# Fitting a nanobody to a leucine-rich, acid-flanked face of an Hpt domain

This site poses a mixed chemical problem: exposed leucines favor a nonpolar partner, but they lie among charged and polar side chains that are costly to bury without hydrogen bonds. The target was an Hpt domain-containing protein from a Myxococcales bacterium, and the binder was a 124-residue nanobody.

Target sequence: MGDLAPVPTNAIAPAVVLDELLEQVMGDREQLALLVELFLEDLPRRVSELERAIRSGDPEQVRRAAHPMKGACAQLGAEPARQAMCAIEQAGKQRDVAQAEELADTGYAELKRLADTLREALTAGDQP

Starting nanobody: QVKLEESGGGSVQTGGSLRLTCAASGRTDDILLYGWFRQAPGKEREFVSGIIVSSGRTGYADSVKGRFTISRDNAKNTVDLQMNSLKPEDTAIYYCAAISRDQQNPFGLSDNYWGQGTQVTVSS

Folding the sequences together gives this model.
């Protein structure tokens, strides 16, 4: 109760729920590591494609670039990043590239947060 | 769009070796990862080994590490699994799998491309 009005905060949703991802691969950490490494390896290309699509001003290119990113995030169970890509995809479907551009910074931040979480999981998974 | 065909299965005694080959055809330029899985009778399918096409990075299940080697021939669009020091516990149907760039479900087993499987039997 002090002089500060607390900001009500719910726990920020995790970028990905790693225990659920591990269950999808039957607990096999090597398979999980390969899939995570594949995602991380491909991510810069996918981000560059989205950036280029937004710069083009073509809403169909924005939709096409965001759609597979949304799918990859969905597969990881990376719900915050999936929602961010979904919003950008929807802006493209509505032919609103200005909105997609406004959403892009949030989307890139969520993808970075996801990537950081996954990289940390790879190094933790290397521990005996 | 992608077809995978396994070959090289058969019967060997404990301690023997076999080499499995997976031949990919169709739209192979989009394949990002190849894997080998196996399923013994009454058990769930399990990961054996995988290789990322671009980097050559490999992974192995603990049960096969040091005995099995995965390799890829880019020119032939084939992935091999060299299996040495085979044990009766390695008896299973072995499946080749692939993940492509245009799939929306890179972690889902139901969305991987799968071969028909090849039987490996290791006798005592």
């Amino acid at each position: 109760m002090g002089d500060l009005a607390p900001v009500p905060t719910n726990a920020i949703a995790p970028a990905v729920v790693l225990d659920e991802l591990l269950e999808q691969v039957m607990g096999d950490r090597e398979q999980l590591a390969l899939l995570v490494e594949l995602f991380l390896e491909d991510l810069p290309r996918r981000v560059s494609e989205l950036e280029r699509a937004i710069r083009s001003g073509d809403p169909e290119q924005v939709r096409r670039a965001a759609h597979p990113m949304k799918g990859a995030c969905a597969q990881l169970g990376a719900e915050p990043a999936r929602q961010a890509m979904c919003a950008i995809e929807q802006a493209g479907k509505q032919r609103d590239v200005a909105q997609a551009e406004e959403l892009a910074d949030t989307g890139y931040a969520e993808l970075k947060r996801l990537a950081d979480t996954l990289r940390e999981a790879l190094t933790a998974g290397d521990q005996p | 769009q992608v077809k995978l065909e396994e070959s090289g299965g058969g019967s060997v005694q404990t301690g023997g070796s076999l080499r499995l080959t997976c031949a990919a055809s169709g739209r192979t330029d989009d394949i990002l990862l190849y894997g080998w899985f196996r399923q013994a009778p009454g058990k769930e399918r399990e990961f054996v080994s995988g290789i990322i096409v671009s980097s050559g990075r490999t992974g192995y299940a603990d049960s096969v590490k040091g005995r099995f080697t995965i390799s890829r021939d880019n020119a032939k669009n084939t992935v091999d699994l060299q299996m040495n020091s085979l044990k009766p516990e390695d008896t299973a149907i072995y499946y080749c799998a692939a993940i492509s760039r245009d799939q929306q479900n890179p972690f889902g087993l139901s969305d991987n491309y799968w071969g028909q499987g090849t039987q490996v039997t290791v006798s005592s």

All structures and outcomes here were computed, with each design judged at its predicted interface, and nothing was measured. Each mutant was compared with its parent, the best design up to that point. Nanobody numbering is sequential along the chain.

## G50R

G50R was likely to be highly detrimental to binding. The binder's Gly50, in CDR2, had only grazed target Leu34, and the arginine mutant had no reliable pose. Lack of room for a long, charged side chain was a plausible cause.

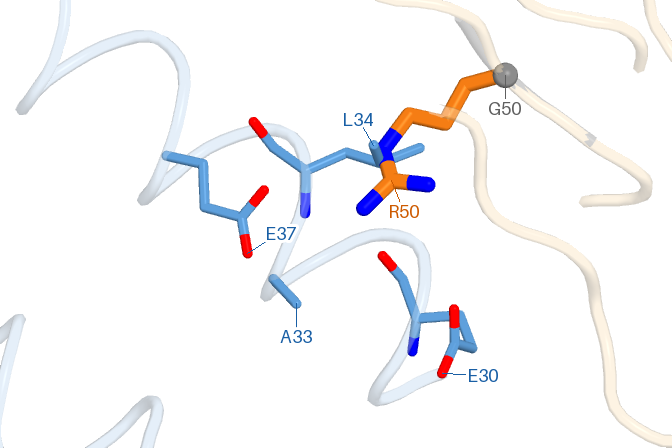
G50R laid onto the parent's pose, with the old side chain gray, the new one orange, and target Glu30, Ala33, Leu34 and Glu37 blue. Here and below, any dashes link polar atoms that lie close in one sampled model; some don't hold up in repeat predictions, and the text doesn't count them.

## P106V

The predicted effect of P106V was an increase in binding. In CDR3, proline had brushed target Leu35 and Ala72, while valine brushed Leu35 and Gln75. These faint contacts did not explain the gain, though removing the proline ring may have let the loop settle differently. Val106 was carried forward.

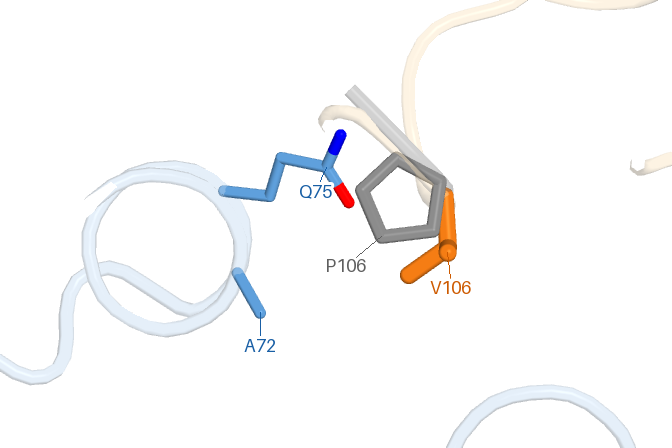
P106V with target Ala72 and Gln75.

## F107L

With F107L, modelled engagement of the target stayed about the same. Leucine at this CDR3 position still packed against target Leu21, Leu35, Gln75 and Leu76, but lost target Leu32 and a backbone hydrogen bond to Gln75. The patch apparently accepted either hydrophobe, and Phe107 stayed.

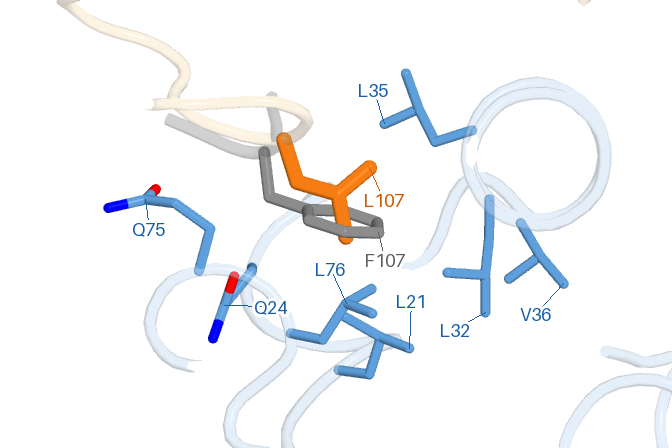
F107L with target Leu21, Leu32, Leu35, Gln75 and Leu76.

## G50D

With G50D, the binder was predicted to grip the target far worse. Glycine's light touch on target Leu34 gave way to no dependable pose. Since both charges had now fared badly, crowding or charge burial seemed likelier than the wrong sign of charge.

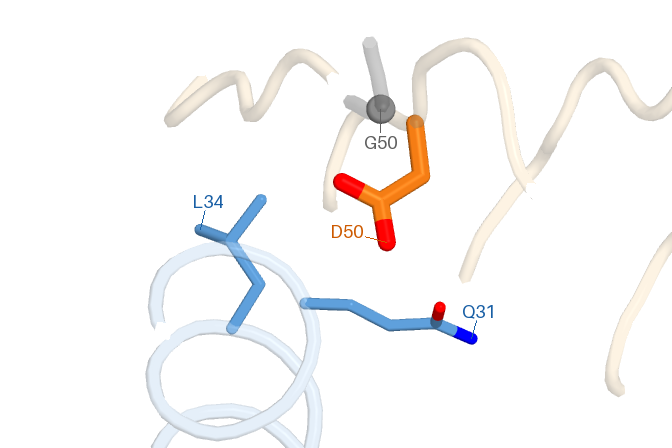
G50D with target Gln31 and Leu34.

## L32R and L33Y

The L32R/L33Y mutant was expected to bind more strongly. In CDR1, Arg32 kept leucine's packing on target Leu38, hydrogen-bonded to that residue's backbone, packed against Asp42 and formed a salt bridge with Glu41. Tyr33 covered target Leu34 and Leu38 as leucine had.

Arginine suits such a boundary because its stem can lie on a hydrophobe while its tip reaches an acid. This mutant could not divide the credit, and both swaps were kept.

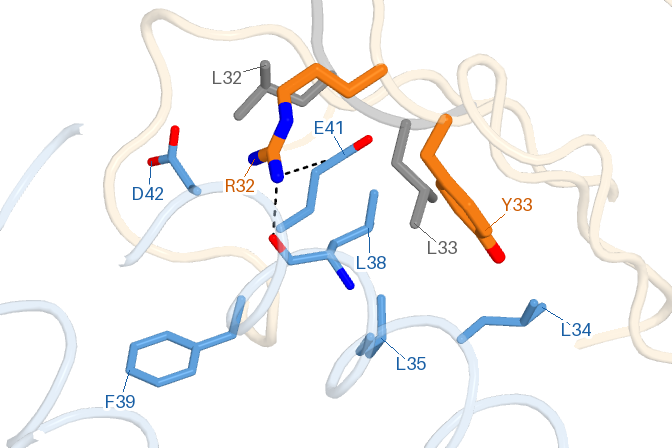
L32R and L33Y with target Leu34, Leu38, Glu41 and Asp42.

## G59I and N105Y

Together, G59I and N105Y were likely to be very damaging to binding. Gly59 in CDR2 had skimmed target Glu30 and Leu34, and Asn105 in CDR3 had skimmed Gln75. No trustworthy pose emerged, so either bulkier residue could have been responsible.

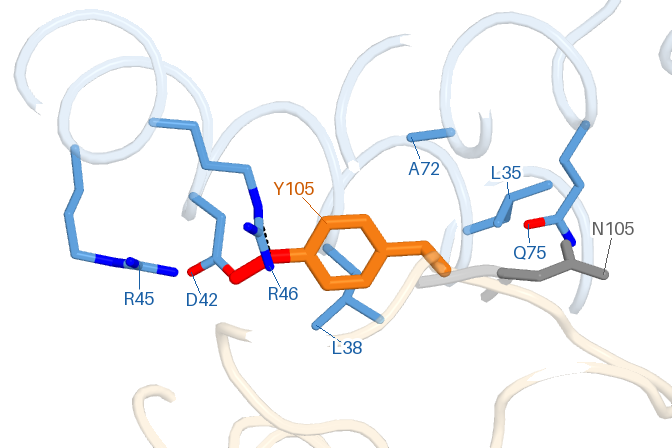
N105Y with target Asp42, Arg46, Ala72 and Gln75.

## I99M

For I99M, the computed change in binding was negligible. Isoleucine in CDR3 had only grazed target Leu35 and Leu38, whereas methionine packed against Leu35. That closer contact brought no evident benefit, so Ile99 remained.

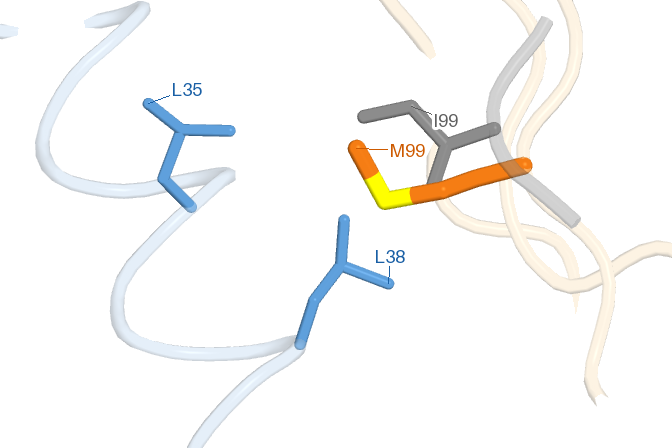
I99M with target Leu35 and Leu38.

## R32L and I99L

With R32L and I99L, predicted engagement weakened. Both of the binder's new leucines packed on target Leu38, but Arg32's hydrogen bond, Glu41 salt bridge and Asp42 contact disappeared. Those losses were the likelier cause, although I99L was not tested alone.

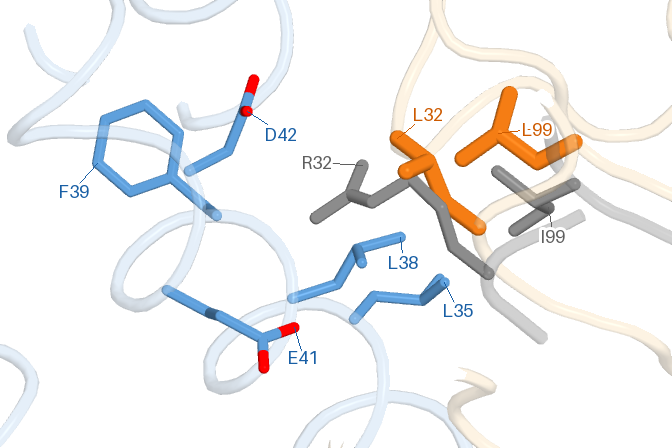
R32L and I99L with target Leu35, Leu38, Glu41 and Asp42.

## R32K and Q104V

With R32K and Q104V, the modelled grip was about the same. Lys32 retained only the packing on target Leu38, so positive charge alone did not reproduce arginine's contacts. In CDR3, glutamine had rested on target Pro68, while Val104 also reached Arg46 and Met69. The binder's Arg101 gained backbone hydrogen bonds with target Arg45 and Arg46. A loss and a gain may have cancelled, and neither swap was kept.

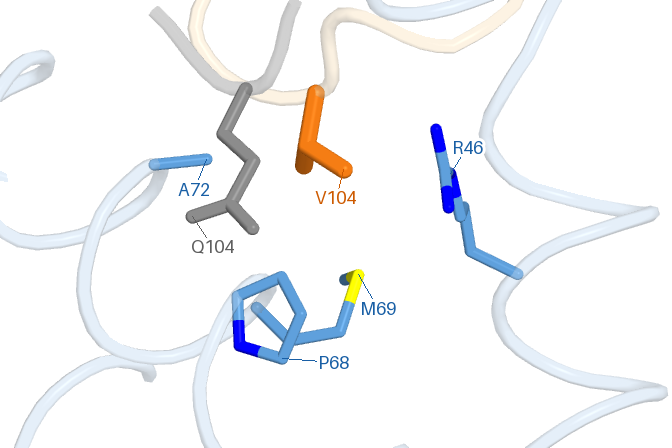
Q104V with target Arg46, Pro68, Met69 and Ala72.

## R32Y

The R32Y mutant was predicted to bind less strongly. Tyrosine packed on target Leu38 but lost the backbone hydrogen bond and the contacts with Glu41 and Asp42. The binder's Arg101 picked up a salt bridge to Asp42, apparently without making up the difference. This single swap supported a specific role for Arg32.

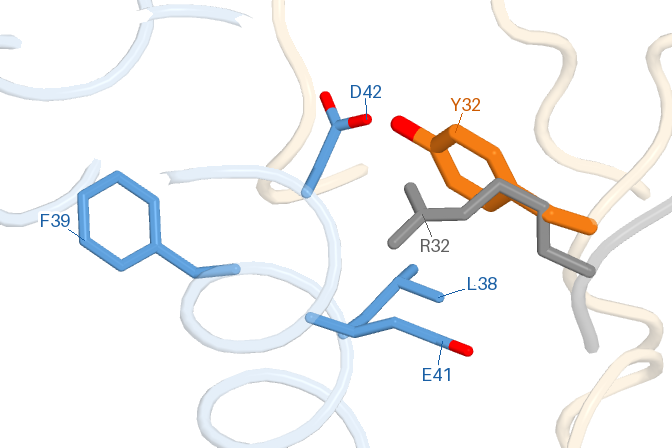
R32Y with target Leu38, Glu41 and Asp42.

## G50T

G50T was likely to harm binding severely. Threonine packed against target Leu34, which glycine had scarcely touched, but the binder's Tyr33 and Phe47 lost that leucine and Ile52 lost target Glu37. Even a small, neutral side chain seemed to displace its neighbors, suggesting that space was the problem in all the Gly50 swaps.

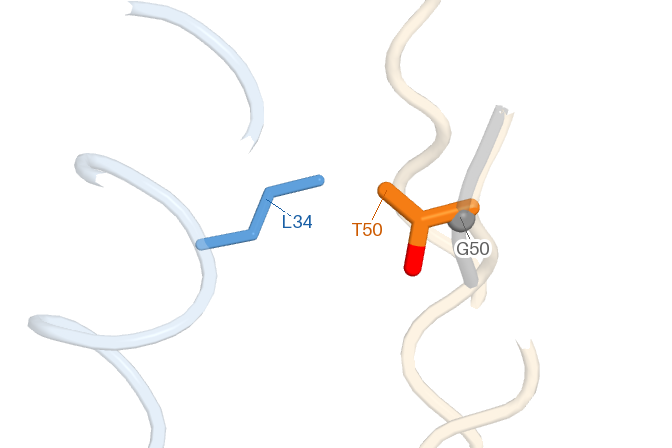
G50T with target Leu34.

## N105H

N105H produced essentially no change in computed binding. Histidine packed on target Gly71 and Gln75, where asparagine had just brushed Gln75. The added contact seemed to matter little, and Asn105 stayed.

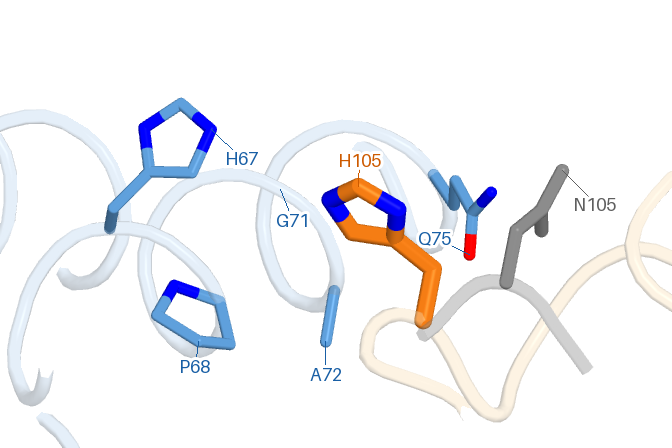
N105H with target Gly71 and Gln75.

## Q104P

With Q104P, predicted engagement strengthened. Proline kept the contact with target Pro68 and added Arg46, while the binder's Arg101 gained backbone hydrogen bonds with target Arg45 and Arg46. Valine had shown the same bonds, so a nonpolar residue here may have helped seat CDR3. Pro104 entered the parent.

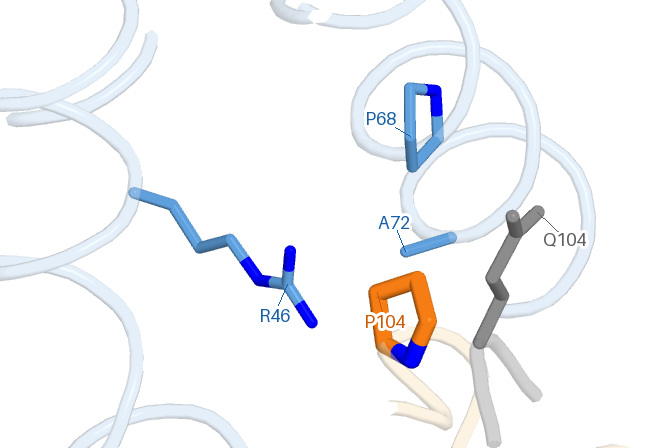
Q104P with target Arg46, Pro68 and Ala72.

## R32S

With R32S, the binder was expected to hold the target less well. Serine hardly reached target Leu38 and made none of arginine's polar contacts. The binder's Pro104 and Val106 also lost packing, suggesting that this CDR1 anchor helped position CDR3.

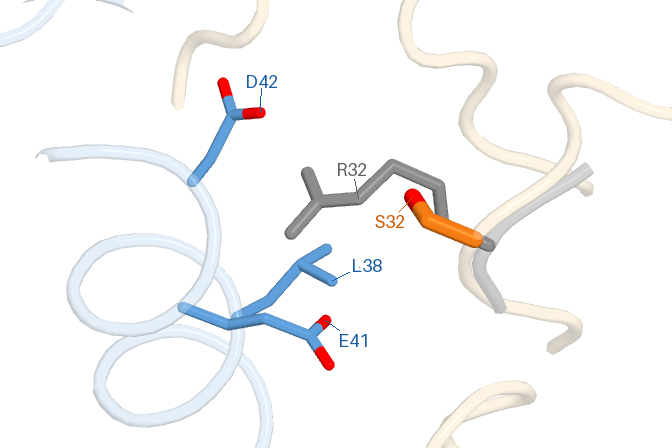
R32S with target Leu38, Glu41 and Asp42.

## Y33K and F107M

The Y33K/F107M mutant was predicted to bind more weakly. Lys33 still lay against target Leu34 and Leu38. Met107, however, left phenylalanine's patch of target Leu21, Leu32, Leu35, Val36 and Leu76 for a site around Phe39, Arg46 and Met69. The binder's Arg101 lost its backbone hydrogen bonds. The CDR3 rearrangement may have been costly, but neither swap was isolated.

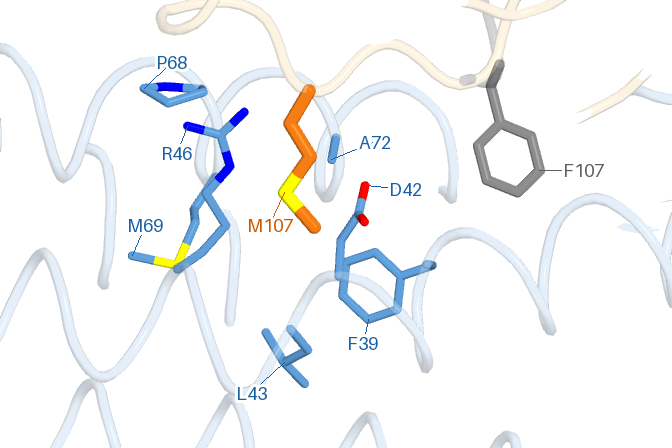
F107M, with the old binder laid onto the new pose, beside target Phe39, Arg46, Pro68, Met69 and Ala72.

## G59W

G59W was likely to be detrimental to binding. Tryptophan packed against target Glu30, Ala33, Leu34 and Glu37, far beyond glycine's light touch. Yet the binder's Tyr60 lost its backbone hydrogen bond with Glu30, Arg57 lost Leu34, and Asp62 came close to the like-charged Glu30. Bulk here seemed to disturb more than it added, consistent with the earlier Ile59 mutant.

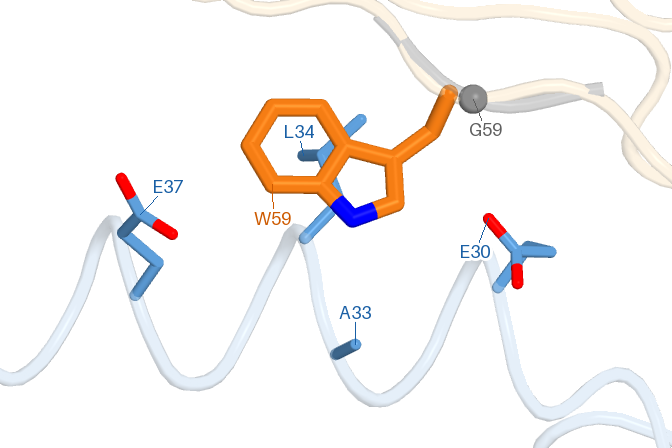
G59W with target Glu30, Ala33, Leu34 and Glu37.

## R57N and P104M

For R57N with P104M, the predicted change in binding was an increase. In CDR2, arginine had packed on target Leu34 and formed a salt bridge with Glu37, whereas Asn57 hydrogen-bonded to Glu37 and packed against it. Met104 gave up target Pro68, kept Arg46 and reached Phe39, Met69 and Ala72. Its flexible, nonpolar chain plausibly suited that pocket, though the credit could not be split. Both swaps were carried forward.

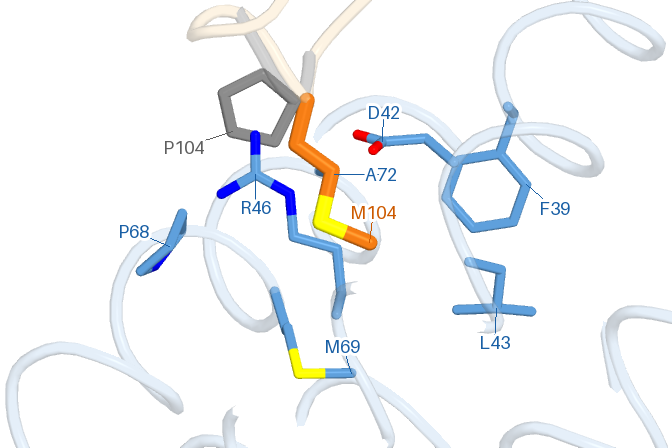
P104M with target Phe39, Arg46, Met69 and Ala72.

## Y33K and R101P

With Y33K and R101P, modelled engagement fell sharply. Lys33 kept target Leu34 and Leu38 and added Leu35. Pro101 made no stable contact, losing the backbone hydrogen bonds with target Arg45 and Arg46, and the binder's Met104 lost Phe39, Arg46 and Met69. Proline may have distorted CDR3, but lysine beside the leucines could also have contributed.

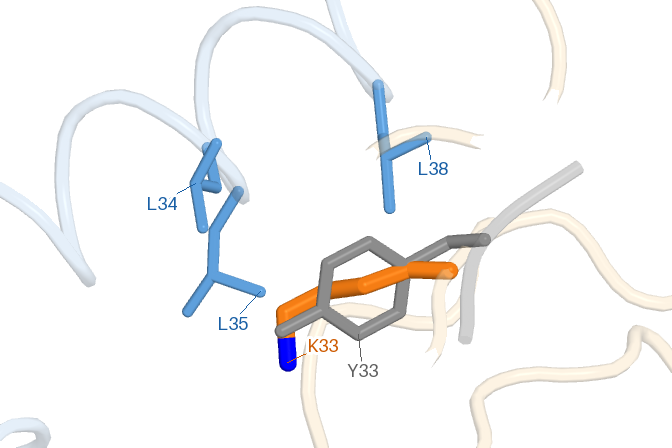
Y33K with target Leu34, Leu35 and Leu38.

## What this target wants from a binder

The best design was the R57N/P104M mutant, which differed from the start by L32R, L33Y, R57N, Q104M and P106V. It had a confidently modelled interface and was predicted to bind far better than the starting nanobody.

Final nanobody: QVKLEESGGGSVQTGGSLRLTCAASGRTDDIRYYGWFRQAPGKEREFVSGIIVSSGNTGYADSVKGRFTISRDNAKNTVDLQMNSLKPEDTAIYYCAAISRDQMNVFGLSDNYWGQGTQVTVSS

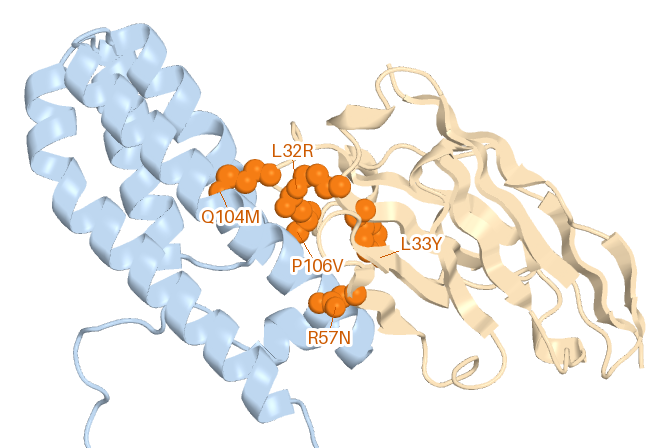
The final complex, with the target pale blue, the binder pale orange and the changed side chains as orange spheres.

The predictions favored nonpolar cover for the target's hydrophobic face. The binder's Tyr33 and Ile52 covered target Leu34 and Leu38, Val106 sat on Leu35, and Phe107 met the patch around Leu21 and Leu76, where leucine did about as well. Position 104 favored a nonpolar side chain, finally methionine against target Phe39 and Met69.

Around that core, they favored well-placed polar partners. The binder's Arg32 spanned target Leu38 and Glu41, and tyrosine and serine were poorer substitutes. Binder Ser54, Ser55 and Asn57 hydrogen-bonded to target Glu41 or Glu37, Lys65 paired with Glu30, and Arg101 made backbone hydrogen bonds with Arg45 and Arg46.

The predictions argued against replacing the binder's Gly50 or adding bulk at Gly59. Lys33 and Pro101 were also suspect, though seen only in double mutants. Extra contact tended to help only when the existing anchors stayed in place.